Side-chain swaps in a minibinder for a DNA polymerase

The starting design is a helical minibinder of 63 residues that lays its first two helices and the loop between them against a DNA-directed DNA polymerase from the Patescibacteria group, or possibly one domain of it.

Starting design: MEEFEKFSDEAYLEFFEQLAEILESGNEILRDNKWLRRIARRVFPDEEDFEKFIKAFKEELKR

Target: MIYLFHGDALKSSRNNLFELKKKHIDIREINGDKLLPKDLESTLGTESLFGNETILIENLFSRLRSKDKDACIELLKNYKGTRDILIWEKKALTKLTTNKLPKDWVVKESKPPALLFNFLDAISPGNLKIALNILANLRSTVDDGLIFIMLSRHISTLIQVKTATSLKLPPWQIGKLKSQASGWESGQLLHFYDSLYEIDKKIKTGNTKLDLGSQLDILLLQVLG

Modelled complex:
């Protein structure tokens, strides 16, 4: 059986993978990012002393497009063995990609919960207590990395709506975004976005002793208070 | 600020300074004990460190 775990909710997709890994004794982990078809073909043909080992491939579909990527995917589509193959991807795959997969694959997408979008909708000046309460509940199921990425995208979208940039979204969604953006001055949104960029930079360069979640809390106090 | 000078941990100092700046900006949320403790708990999971920070920051609130 071939299992594919993907989606933007990384904590959820890793938990699904972890629960399945518990059911297997021998797991060979392979980095799919630079995996060669020759090496994958050899691995799929290898037999263990006590039966077939389970194979875990990470980030094969997420790697840059190449003939080697395509060949590896075709090897997996044509796999006729009895061994379980686990595939984990760090991001959501497109429907175009997943619709081309064999129907006998078990494909599980981990999507952000509705509560994350409620949090994003609460991001308005003076709405600090509501936003922090939603955030506290959200953190029981969503990692701060996903929250940070989605917040950054949302602030960018609010800036685009406020500057009359064309967006390929339904009119009802644009109207909702325009209503939220009207509570912000353009300078406030630009400062918010710049602050998110600086948090990312500080984390990646080691220029802070506070983790991402603590930096987010401080930023929300500053911009929503 | 004497309690502030007793902190040897760079994380303590960084967090304290950032929250103090929020107070100086006129934001009143940190005067609410529930919110102050909620935010600090994330930074200081150890009970002794947490209570030391809360006591030190409450002295800053009195300024």

All structures and binding changes here are computed predictions, not experimental observations.

Residues numbered above 100 belong to the target, and the others named here to the binder. On helix 1, Glu10 forms a salt bridge with Lys209, Glu14 hydrogen-bonds to Thr208, and Phe15, Gln18 and Ile22 cover a patch made of Leu210, Ile218 and Leu221. Ile29 in the loop meets Leu128 and Lys129. Helix 2 contributes Trp35, Arg38, Ile39 and Arg42. Each mutant is compared with the baseline, the best design so far.

Q: What happens on swapping phenylalanine 15 to serine and arginine 42 to isoleucine?

A: Predicted binding is weaker, and the baseline stands. Phe15 rests on target Leu210 and Ile218, while Arg42 forms salt bridges with Asp144 and Asp211. The mutant cannot be placed reliably. Serine offers little hydrophobic surface and isoleucine has no charge, so either could be responsible.

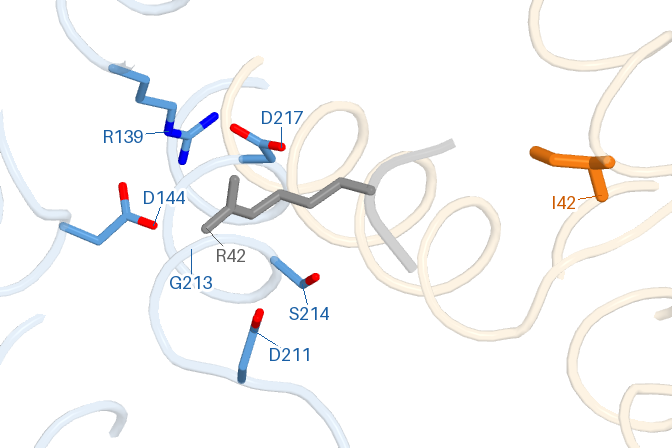
Arginine 42 to isoleucine, overlaid on the baseline pose, with the old side chain gray, the new one orange and target residues, including Asp144 and Asp211, blue. Each close-up shows one of several predicted models, with close polar atoms joined by dashes; the description keeps to bonds found in a majority of the models.

Q: What about leucine 19 to phenylalanine with tryptophan 35 to leucine?

A: The pair is expected to hurt and is dropped. Leu19 only grazes target Ile218 and Leu221, whereas Trp35 spreads across Lys129, Leu132 and Asn133. The new pose is uncertain, but leucine may cover too little of that surface, or Phe19 may crowd its neighbours.

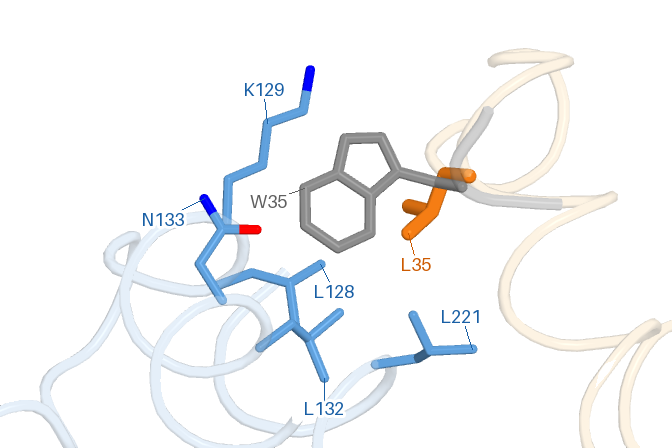
Tryptophan 35 to leucine, beside target Lys129, Leu132 and Asn133.

Q: How does tyrosine 12 to phenylalanine fare?

A: It is expected to enhance affinity and becomes the baseline. Neither ring keeps a contact with the target. Elsewhere, Arg38 gains packing against Asn133 and a hydrogen bond to the Leu132 backbone, while Arg42 loses its bridge to Asp211. Removing the hydroxyl may subtly alter how helix 1 settles within the binder.

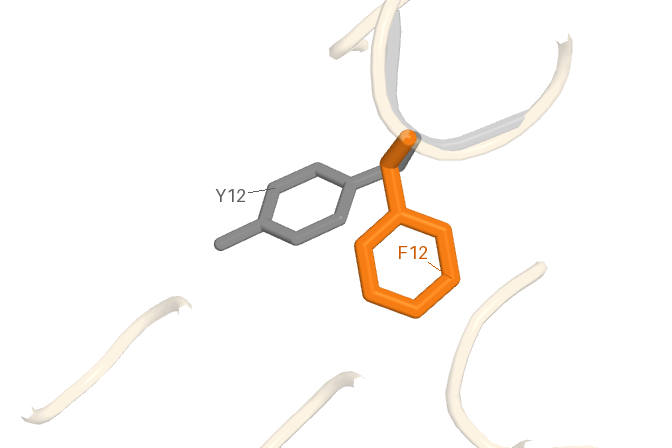
Tyrosine 12 to phenylalanine, with no target residue nearby.

Q: What follows from glutamate 14 to tyrosine, asparagine 27 to glycine, arginine 38 to lysine and isoleucine 39 to glutamate?

A: Predicted binding is far weaker, so none is kept. In the baseline, Glu14, Asn27 and Arg38 all hydrogen-bond to the target, and Ile39 sits against Leu221. No dependable pose emerges. Lost hydrogen bonds and a charge beside that leucine are plausible causes, but they cannot be separated.

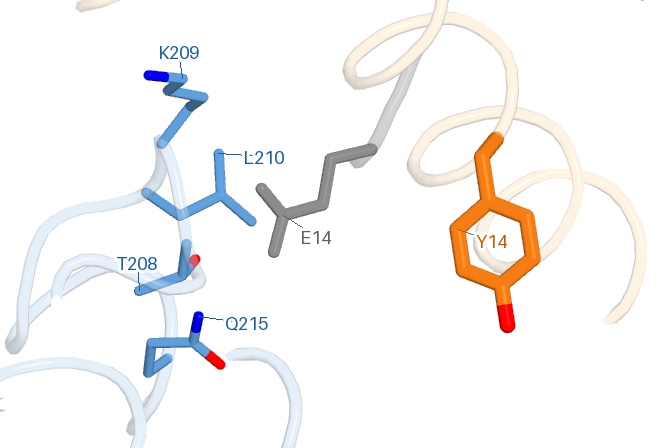
Glutamate 14 to tyrosine, overlaid on the baseline pose near target Thr208, Lys209 and Leu210.

Q: And glutamate 14 to leucine alone?

A: This swap is expected to reduce affinity, and Glu14 stays. The glutamate hydrogen-bonds to target Thr208 and the Lys209 backbone, and leans on Leu210. Although the mutant's placement is unclear, a leucine side chain cannot make those bonds, which suggests that this target loop needs a polar partner.

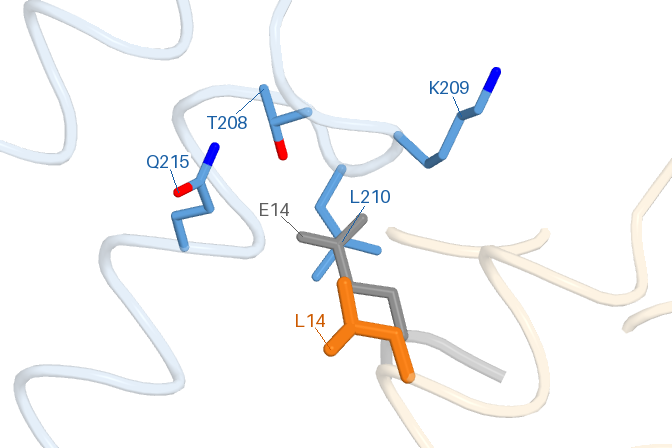
Glutamate 14 to leucine, beside target Thr208, Lys209 and Leu210.

Q: What does leucine 23 to valine do?

A: Predicted binding is stronger, and Val23 is carried forward. This helix 1 position has no lasting target contact before or after, so the contacts leave the gain unexplained.

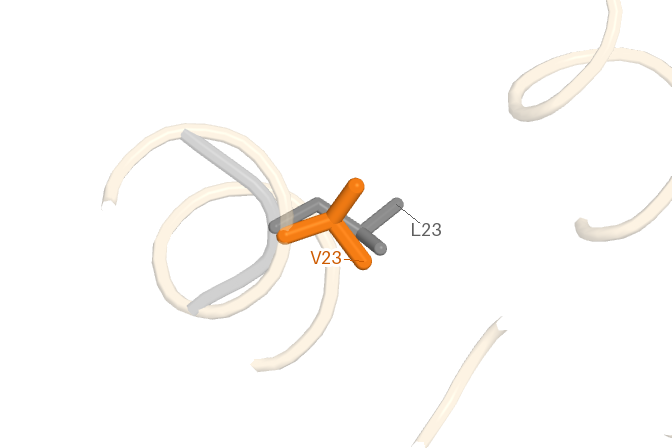
Leucine 23 to valine, with no target residue in range.

Q: What comes of glutamate 3 to histidine, glutamates 21 and 24 to alanine, and phenylalanine 50 to leucine?

A: Together they are expected to help, and all join the baseline. They lie in the opening loop and helices 1 and 3, and none engages the target, though Ile39 now also touches Asp217. Shedding negative charges or adding helix-friendly alanines might steady the binder, but no single swap can be credited.

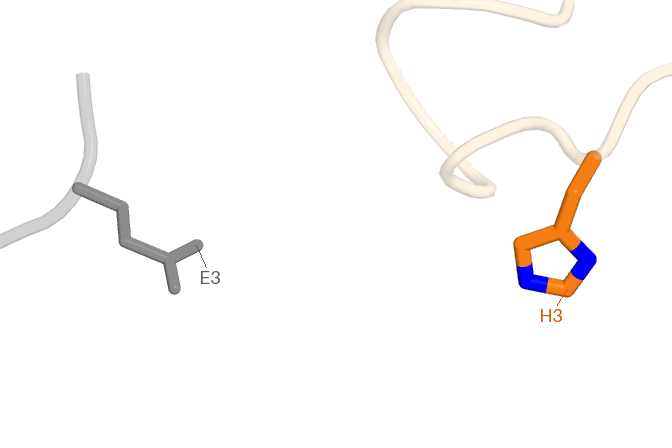
Glutamate 3 to histidine, with the old binder overlaid on the new pose and no target residue nearby.

Q: How about phenylalanine 16 to leucine?

A: Affinity is expected to fall, so Phe16 remains. Neither side chain holds a target contact. Arg38 loses its bond to the Leu132 backbone, yet Ala11 reaches Lys209 and Arg42 regains Asp211. These mixed shifts explain little; perhaps the ring supports helix 1 from within the binder.

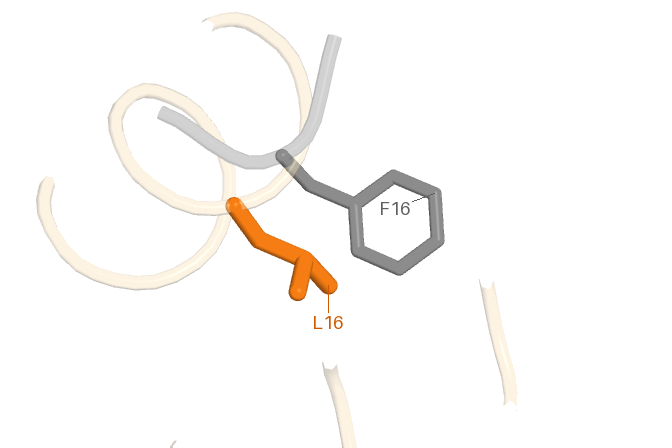
Phenylalanine 16 to leucine, with no target residue close by.

Q: What is the effect of leucine 30 to tryptophan?

A: It is expected to reduce affinity sharply and is discarded. Leu30, in the connecting loop, nestles against target Leu221. The mutant has no trustworthy pose, possibly because the bulky indole cannot fit that space.

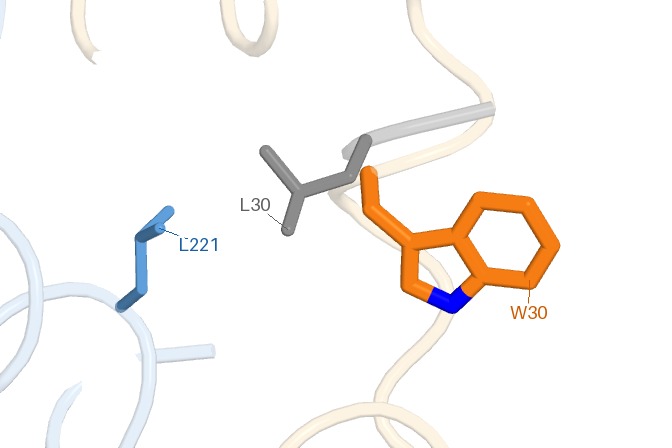
Leucine 30 to tryptophan, beside target Leu221.

Q: What about serine 25 to alanine?

A: Predicted binding is essentially unchanged, and the baseline holds. Neither residue engages the target from this spot in helix 1. Asn27 loses its hydrogen bond to the Leu221 backbone and Ile39 parts from Asp217, suggesting that neither contact is decisive.

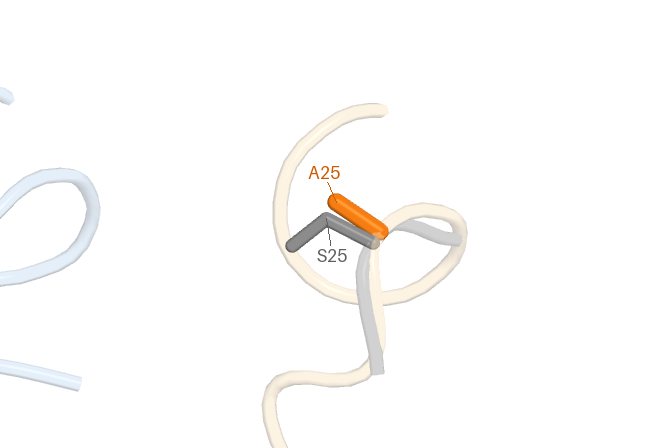
Serine 25 to alanine, with no target residue in range.

Q: How do phenylalanine 15 to leucine and isoleucine 29 to leucine perform?

A: They are expected to enhance affinity, and both are kept. Leu15 retains target Leu210 but gives up Ile218, Leu29 meets Leu128 and Lys129 as isoleucine does, and Arg42 recovers its bridge to Asp211. Reshaping these hydrophobic side chains may seat the binder better, though their separate effects are unknown.

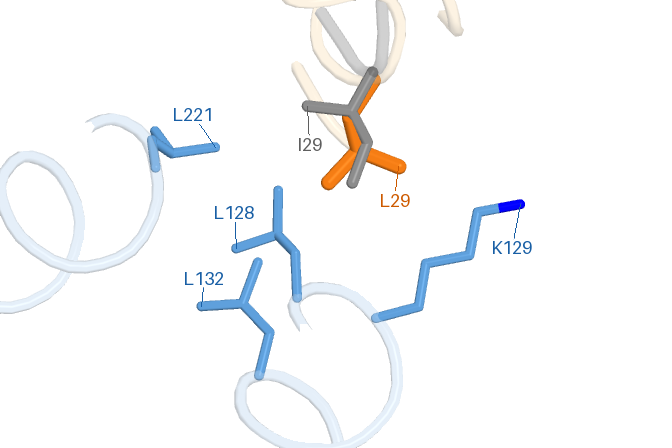
Isoleucine 29 to leucine, near target Leu128, Lys129, Leu132 and Leu221.

Q: What happens with glutamate 10 to phenylalanine, leucine 15 to tyrosine, arginine 38 to glycine and arginine 42 to tryptophan?

A: The set is expected to hurt badly and is dropped. In the baseline, Glu10 pairs with target Lys209, Leu15 touches Leu210, Arg38 bonds to Asn133, and Arg42 bridges Asp144, Asp211 and Asp217. The mutant's position is unresolved. Losing the charge pairs probably matters, and glycine may also loosen helix 2.

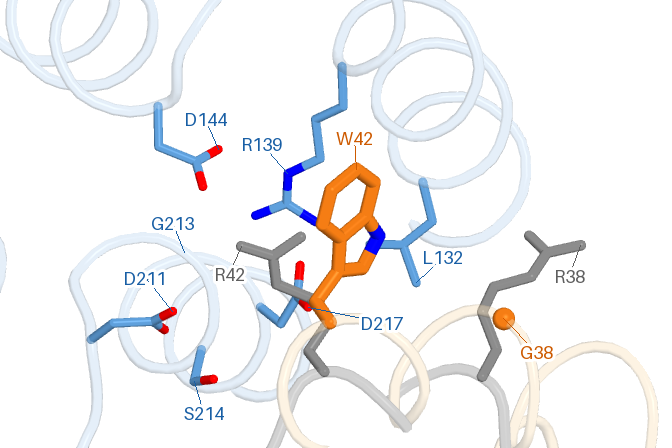
Arginine 42 to tryptophan and arginine 38 to glycine, near target Leu132, Arg139, Asp144, Asp211 and Asp217.

Q: What does glutamine 18 to glutamate do?

A: Predicted affinity stays about level, and Gln18 remains. Both side chains lie against target Ile218, so their shared shape may count for more than charge.

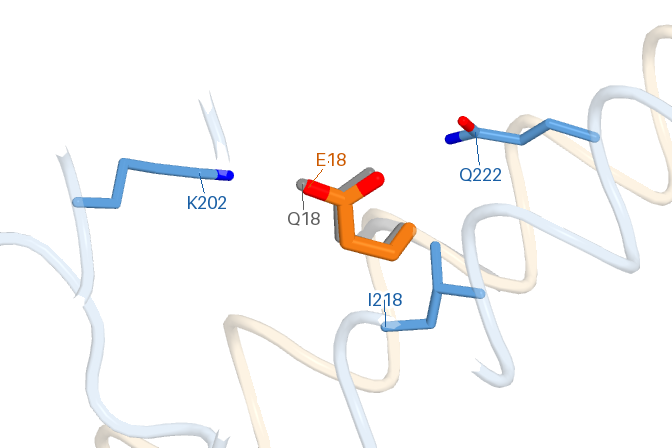
Glutamine 18 to glutamate, near target Lys202, Ile218 and Gln222.

Q: And glutamine 18 to glutamate combined with arginine 38 to methionine?

A: Little change in binding is expected, and neither is adopted. Glu18 again meets Ile218, while Met38 forfeits the hydrogen bond to target Asn133 and merely brushes Ala136. That bond therefore appears dispensable.

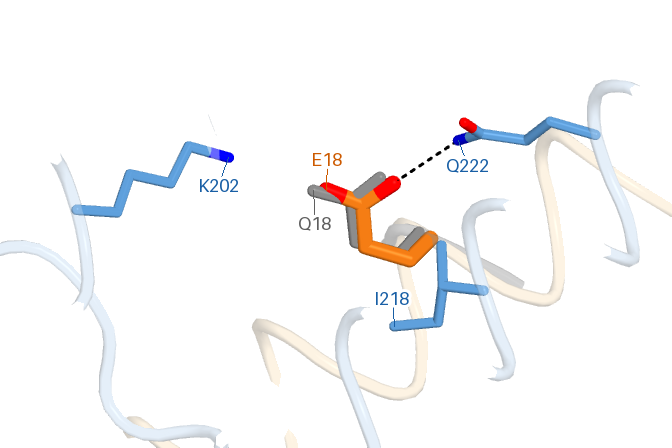
Glutamine 18 to glutamate in the double mutant, near target Lys202, Ile218 and Gln222.

Q: How does glutamate 48 to arginine fare?

A: Predicted binding is much the same, so the baseline stands. Neither residue has a steady target contact from helix 3, which probably explains why reversing the charge is tolerated.

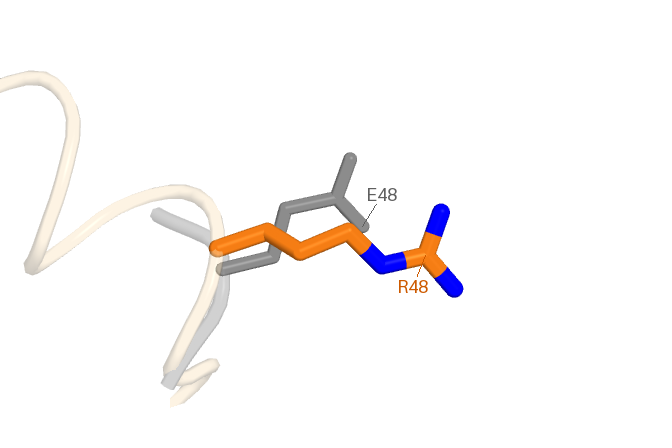
Glutamate 48 to arginine, with no target residue nearby.

Q: What comes of alanine 20 to valine with leucine 61 to isoleucine?

A: The pair is expected neither to help nor to hurt and is left out. These sites in helices 1 and 3 stay off the interface. Phe7 picks up target Lys209 and Leu15 reaches Ile218, without evident benefit.

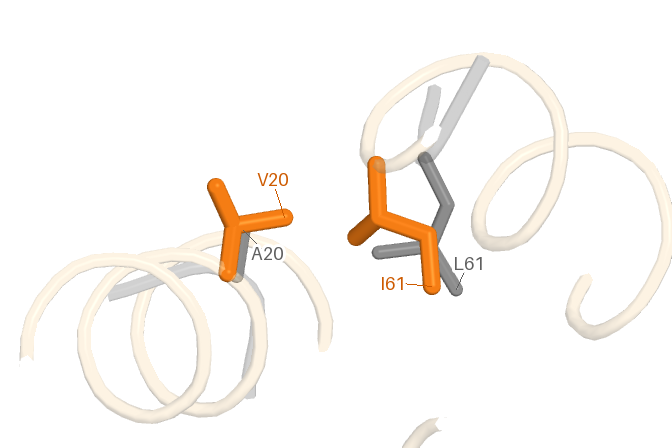
Alanine 20 to valine and leucine 61 to isoleucine, with no target residue close by.

The best design carries His3, Phe12, Leu15, Ala21, Val23, Ala24, Leu29 and Leu50. Its predicted binding is far stronger than the starting design's, and its interface is modelled with confidence.

Final design: MEHFEKFSDEAFLELFEQLAAIVASGNELLRDNKWLRRIARRVFPDEEDLEKFIKAFKEELKR

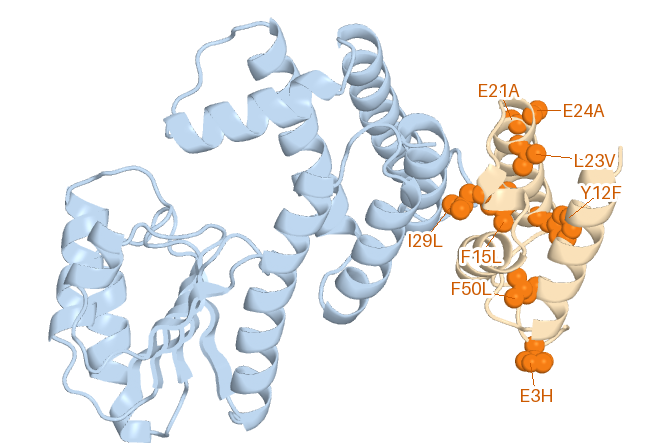
The final complex, with the target pale blue, the binder pale orange and side chains that differ from the start as orange spheres.

The predictions favor aliphatic side chains at binder positions 15, 22, 30, 39 and 43 over target Leu210 and Leu221, with Leu29 and the broad Trp35 against the helix bearing Lys129. Around these they favor a hydrogen-bonding Glu14 at Thr208, an acidic Glu10 by Lys209 and a basic Arg42 among the aspartates, although positions 10, 35 and 42 are tested only alongside other swaps. Position 18 tolerates glutamate, and position 38 accepts methionine alongside it. Modest swaps away from the interface are worth exploring, since several predicted gains arise there. The changes to avoid are tryptophan's bulk at 30, a hydrophobic residue at 14, leucine in place of Phe16, and combinations that strip the salt bridges or put polar groups on the target's hydrophobic patch.